The target is a DUF861 domain-containing protein from Alphaproteobacteria.

Target sequence: MTETRLDYERDGTTYVGEWAADVGAWRVHYDEWEFCHVLEGVCELTPDGGAPQRYTAGDSFVIEPGFSGVWRVVEPMRKRFVVRIG

Starting nanobody, numbered sequentially along the chain: QVQLVESGGGLVQAGGSLRLSCAASGIDFNLFAMAWYRQDPGKQRALVARISPLGKTTYDDSVKGRFTISRDNAKNTVHLQMNSLKPEDTAVYYCNAEHPFRKREYWGQGTQVTVSS

Predicted starting complex, target first:
């Protein structure tokens, strides 16, 4: 289960919000740029052909356009995010 | 499974009003831009009105001032209030949901609106 709440949008290209998810894993592909700041919980992002990258509360990271891989939530998590399209 | 179900279409005399409704299930509704499109026989679907996740609205010039799009995120519904209807508003109207930053788009089955002179 995932939940997203948006609290800012501009020109159809920039979105800011908060995302929460229970334990699980799924494939993702990003056409967009995303900044993430983990508020609680644990996730691992595994790029195709690469090693898992683990993030916990207080960590920040960027997902570049073109990323493909697996998003794994290891402990139920929340993050703030900024997404830019285009 | 994602479903968009339209209702509220029908036959109305020119100058009258209709309110279209679209109920969404199977999506995180508050994330999606919602829209109404119309389709005339033999033509491609055309945007009538769109409402962003945070409520910014866009209208086709031909309906500005007459139609109002609105959303109720608590009920997962989007509405099109159609006032001062004209015979040229006659078409099949489709509900559309589009994720603002993922390639995910869904369509309803359509509802017929017929405006008689």
């Amino acid at each position: 289960m995932t939940e997203t709440r948006l609290d800012y949008e501009r020109d159809g290209t920039t979105y800011v919000g908060e995302w929460a998810a229970d334990v699980g894993a799924w494939r993702v592909h990003y056409d967009e740029w995303e900044f993430c700041h983990v508020l609680e919980g644990v996730c691992e992002l595994t790029p195709d052909g690469g090693a898992p990258q683990r993030y916990t509360a207080g960590d920040s990271f960027v997902i570049e356009p073109g990323f493909s891989g697996v998003w794994r939530v290891v402990e139920p998590m929340r993050k703030r995010f900024v997404v830019r399209i285009g | 499974q994602v479903q968009l179900v339209e209702s509220g279409g029908g036959l109305v005399q020119a100058g009258g009003s209709l309110r279209l409704s679209c109920a969404a299930s199977g999506i995180d509704f508050n994330l999606f831009a919602m829209a109404w499109y119309r389709q005339d026989p033999g033509k491609q679907r055309a945007l009538v009105a769109r409402i962003s996740p945070l409520g910014k609205t866009t209208y086709d010039d031909s309906v500005k001032g007459r139609f109002t799009i609105s959303r109720d995120n608590a009920k997962n519904t989007v509405h099109l209030q159609m006032n001062s209807l004209k015979p040229e508003d006659t078409a099949v109207y489709y509900c559309n949901a589009e994720h603002p930053f993922r390639k995910r788009e869904y369509w309803g089955q359509g509802t017929q609106v017929t405006v008689s002179s």

Every structure and every change in binding described here is a computed prediction, not a measurement.

## D28L

In the starting nanobody, which serves as the first template, D28 of CDR1 hydrogen-bonds to the backbone of target T4. The D28L mutant is predicted to bind worse. Leucine makes no lasting contact, and the binder's L31 and L54 lose touch with target L6 and D7, respectively. A hydrocarbon side chain cannot replace the hydrogen bond, which may have steadied the loop.

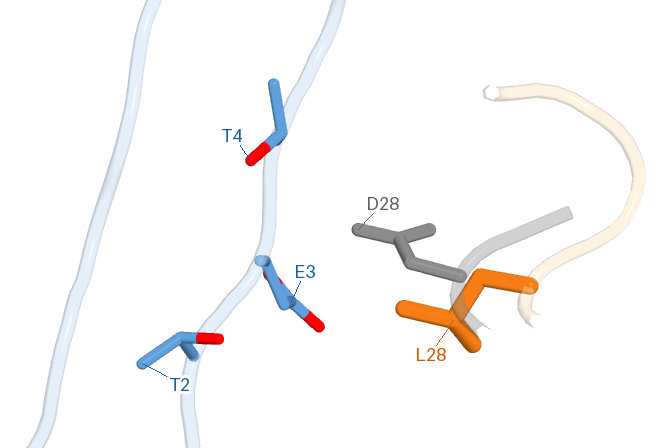
D28L near target T2, E3 and T4, with the old side chain gray, the new one orange and target residues blue. Dashes in these pictures mark polar contacts in a single prediction; the text goes by what most predictions agree on, which may be fewer bonds.

## F101Y and R102N

In CDR3, F101 rests against target Y15, V83 and I85, while R102 lies against target Y30 and forms a salt bridge with E32. With F101Y and R102N together, the predicted strength of binding holds about level. Y101 keeps the ring's contacts and adds E32, but N102 disengages. Elsewhere, the binder's K103 loses its salt bridge to target D31, and its D28 gains contacts with target E3 and T4. Gains and losses may cancel.

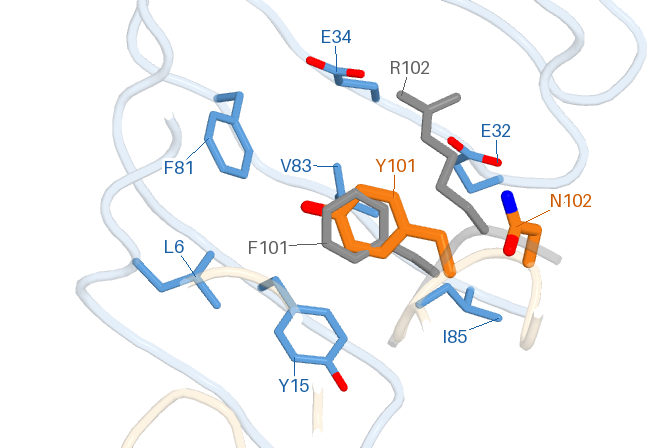
F101Y and R102N with target Y15, E32, V83 and I85.

## R104L

R104, also in CDR3, has no stable contact with the target. Predicted binding after R104L is on par with that of the template. Leucine makes none either, so this position probably contributes little.

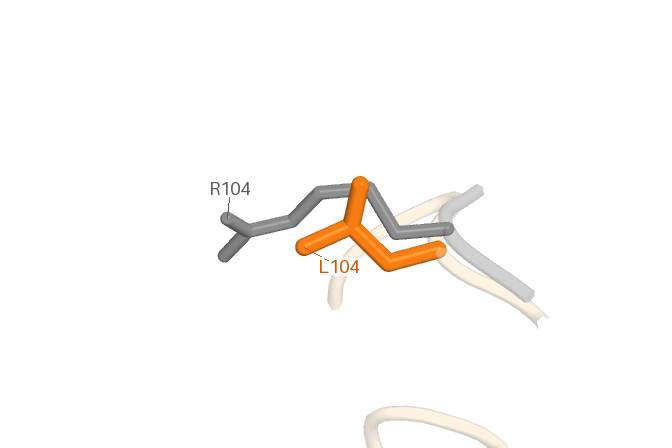
R104L, with no target residue close enough to draw.

## L54F

L54 of CDR2 lies along the target strand from L6 to E9, and its backbone hydrogen-bonds to E9. The L54F mutant is predicted to bind worse. Its pose is uncertain, but a rigid ring may fit this strand less well than branched leucine.

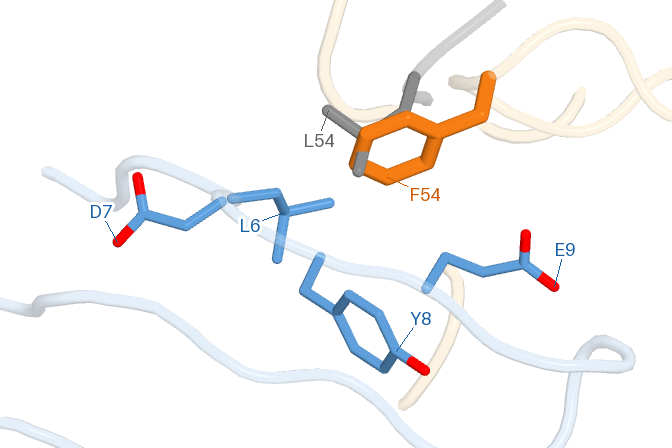
L54F beside target L6, D7, Y8 and E9.

## L54N

L54N puts a polar amide in place of the same strand-contacting leucine. The predicted strength of binding falls sharply. Again no reliable pose emerges. Asparagine is close to leucine in size, so the likely cost is lost hydrophobic surface.

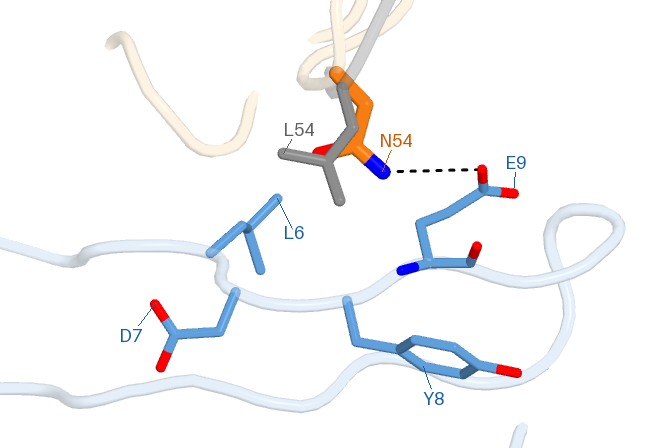
L54N beside target L6, D7, Y8 and E9.

## P100W and R102Q

P100W replaces a CDR3 proline that touches target Y15, and R102Q removes the arginine that meets target Y30 and E32. Predicted binding is far worse than that of the template, and the mutant cannot be placed with confidence. Losing R102 was tolerated alongside F101Y, which casts suspicion on the bulky tryptophan, though neither mutation is tested alone.

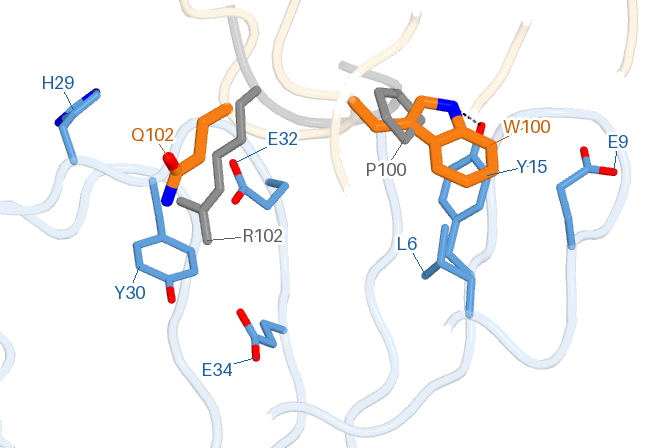
P100W and R102Q with target Y15, Y30 and E32.

## N30L

N30 of CDR1 only grazes target T4 and R5. The N30L mutant is predicted to bind about as well as the template. Leucine finds no steady partner, although the binder's F101 now reaches target L6. Added hydrophobicity seems to offer little at this edge.

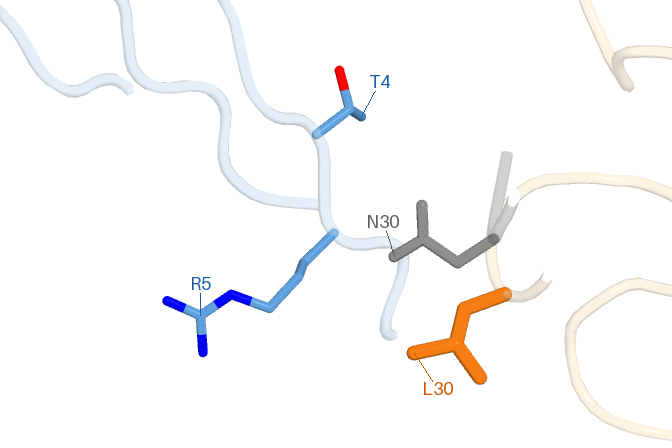
N30L near target T4 and R5.

## D28H

D28H exchanges the aspartate bonded to the target's T4 backbone for histidine. The predicted strength of binding shrinks. Histidine merely brushes target T2. Like leucine, it loses the hydrogen bond, suggesting that aspartate's geometry or charge matters in this template.

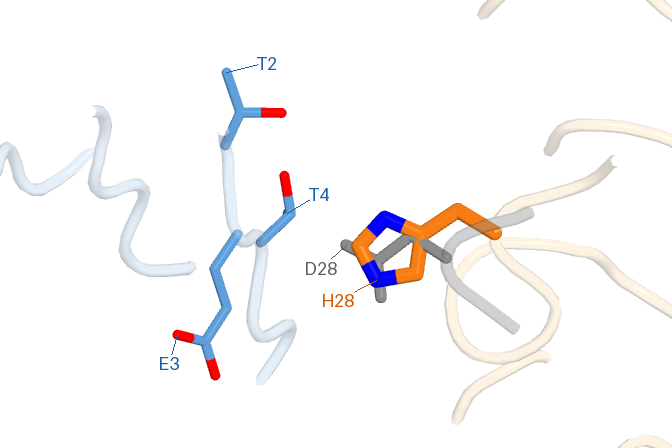
D28H near target T2, E3 and T4.

## F101M

F101M substitutes a flexible chain for the ring that meets target Y15, V83 and I85. Predicted binding is on par with that of the template. Methionine keeps those partners and extends to target L6 and F81. Its wider reach perhaps only offsets the loss of a rigid aromatic face.

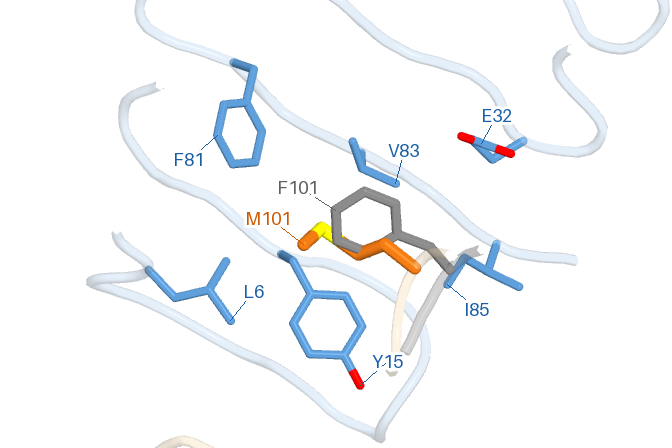
F101M among target L6, Y15, F81, V83 and I85.

## P53L

P53 of CDR2 sits against target L6. The P53L mutant is predicted to bind far worse. With no trustworthy pose, the cause is uncertain, but leucine both adds bulk and removes proline's restraint on the backbone.

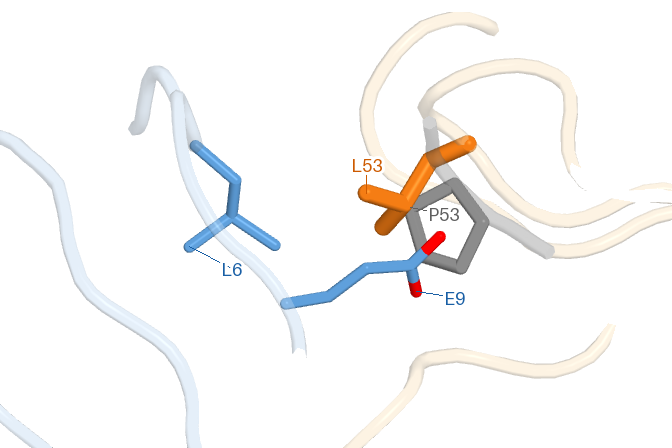
P53L near target L6 and E9.

## P53A

P53A puts a smaller residue at the same contact with target L6. The predicted strength of binding declines. Alanine still touches L6, and the binder's D28 gains contacts with target E3 and T4. However, its L54 loses the backbone hydrogen bond to target E9, and its K103 the salt bridge to target D31. Since a small replacement also hurts, proline probably helps shape the loop.

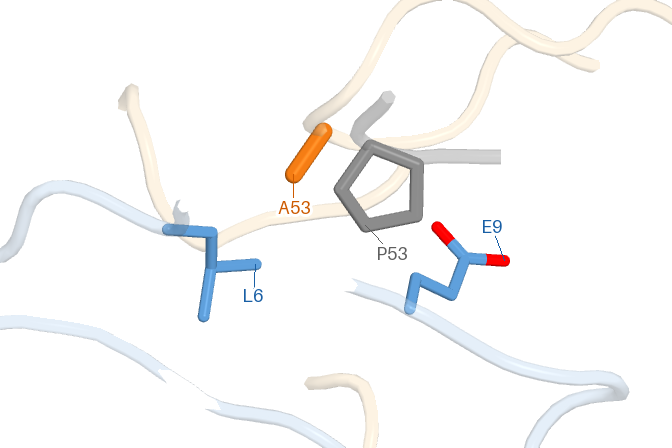
P53A near target L6 and E9.

## N30H

N30H places an imidazole ring where asparagine skims target T4 and R5. Predicted binding is better than that of the template. H30 itself only brushes T4, while the binder's K56 and F101 gain contacts with target E9 and L6, respectively. The L6 contact also appeared with N30L, without benefit, so the contacts do not clearly explain the gain. This mutant becomes the template.

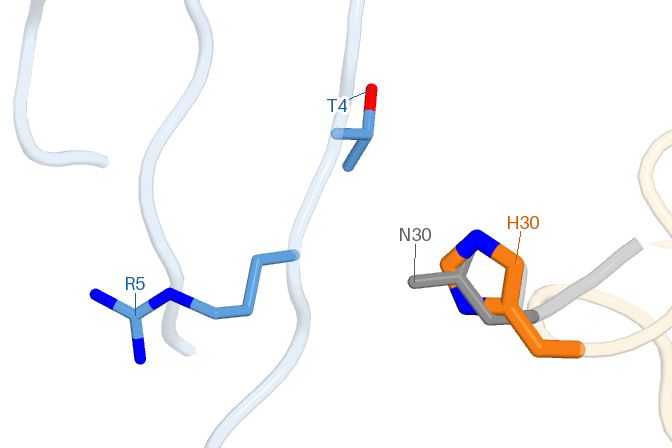
N30H near target T4 and R5.

## P53W

P53W brings the largest side chain to the proline's seat against target L6. The mutant is predicted to bind far worse than the new template. Tryptophan touches target L6 and E9, and the binder gains a D28 hydrogen bond to the target's T4 backbone and an R102 salt bridge to target E34. But the binder's S52 loses its hydrogen bond to E9, and its L54 leaves target L6 and Y8. The ring appears to displace its neighbours from the strand.

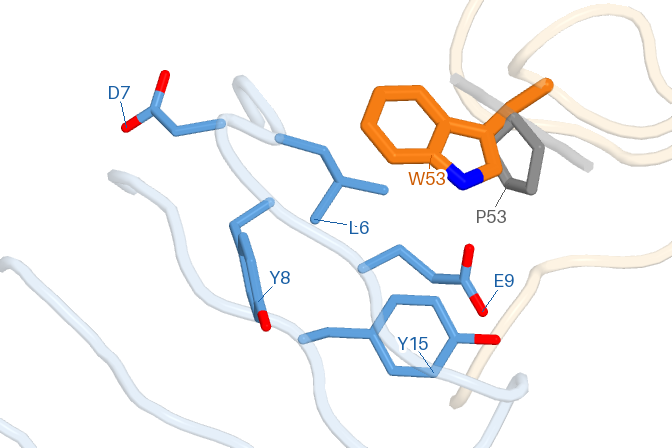
P53W with target L6, D7, Y8, E9 and Y15.

## E98R and P100A

In CDR3, E98R reverses the charge of a residue with no stable target contact, and P100A trims the proline touching target Y15. The predicted strength of binding grows. R98 makes no lasting contact either, and A100 stays against Y15. The binder's P53 now meets target Y15 and its K103 rests on target D31, while the recent K56 and F101 contacts disappear. Positive charge may suit this acidic target, or alanine may let the loop settle, but the effects cannot be separated. Both mutations join N30H in the template.

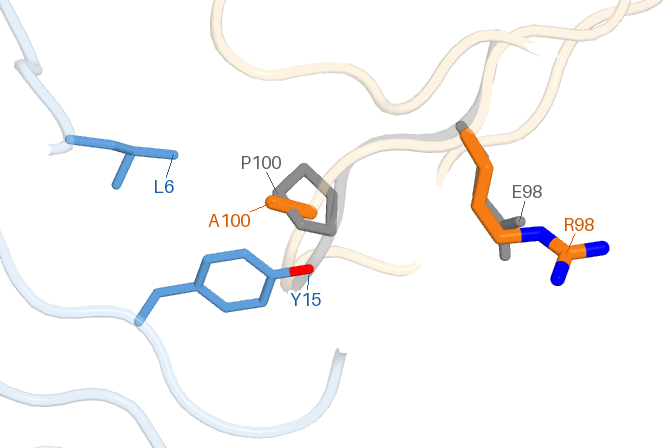
P100A and E98R with target L6 and Y15.

## L54S

L54S shortens the leucine that still spans target L6 to E9. Predicted binding is far worse than that of the template. Serine scarcely reaches E9, the binder's S52 loses its hydrogen bond there, and its P53 leaves target L6 and Y15. New contacts from the binder's F101 and R102 do not compensate. Together with L54F and L54N, this suggests that CDR2 depends on both leucine's shape and its hydrophobicity.

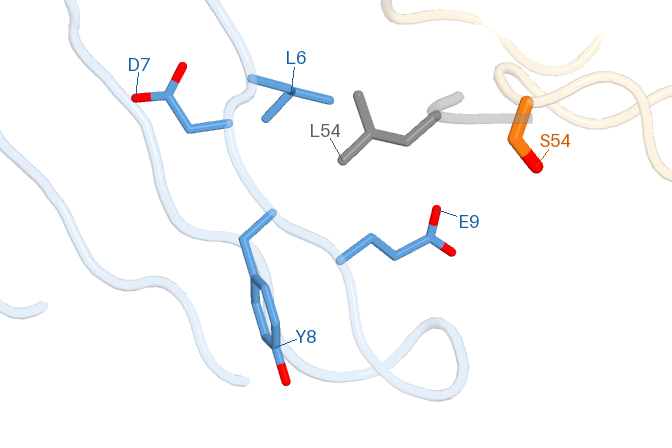
L54S beside target L6, D7, Y8 and E9.

## F101W

F101W enlarges the ring resting on target Y15, V83 and I85. The mutant is predicted to bind better. Tryptophan keeps these partners and adds target T4, L6, E32 and F81, while the binder's L54 gives up target D7. Its broad, rigid face probably fills this largely hydrophobic patch more fully than phenylalanine, tyrosine or methionine. The mutation is kept.

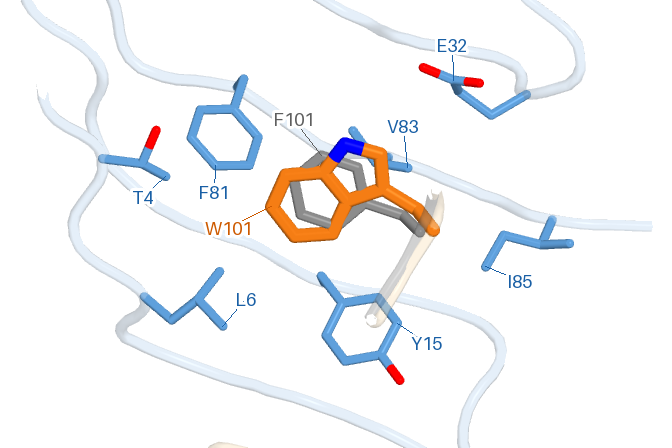
F101W among target T4, L6, Y15, E32, F81, V83 and I85.

## What the target asks of a binder

The best design carries N30H, E98R, P100A and F101W. It is predicted to bind far better than the starting nanobody, with a confidently modelled interface.

Final sequence: QVQLVESGGGLVQAGGSLRLSCAASGIDFHLFAMAWYRQDPGKQRALVARISPLGKTTYDDSVKGRFTISRDNAKNTVHLQMNSLKPEDTAVYYCNARHAWRKREYWGQGTQVTVSS

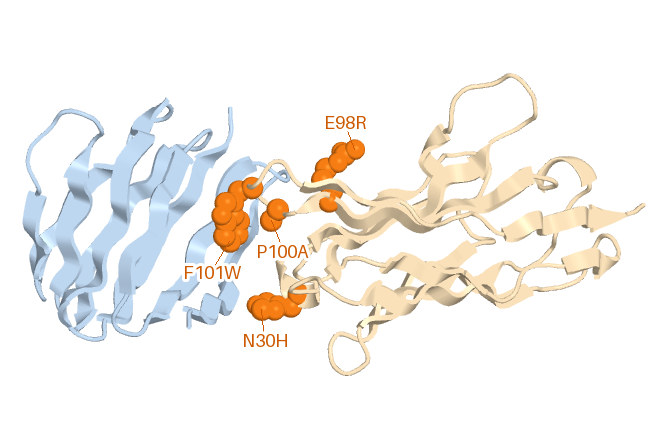
The final complex, with the target pale blue, the binder pale orange and the mutated side chains as orange spheres.

The predictions favor a large aromatic at binder position 101, covering the target patch around L6, Y15, F81, V83 and I85. Beside it, they favor a small residue at 100 against target Y15, with alanine tested only alongside R98. The binder's K103 borders target D31, while position 104 tolerates leucine and the R102 salt bridge is absent from the final interface.

Along the target strand from L6 to E9, the predictions favor keeping CDR2 intact: S52 for its hydrogen bond to E9, proline at 53 and leucine at 54. In CDR1, L31 rests on target T4 and L6, and H30 ends up hydrogen-bonding to the T4 backbone, the role first held by D28.

The predictions argue against replacing P53, putting polar or aromatic residues at 54, combining tryptophan at 100 with glutamine at 102 and, at least in the starting design, exchanging D28 for leucine or histidine.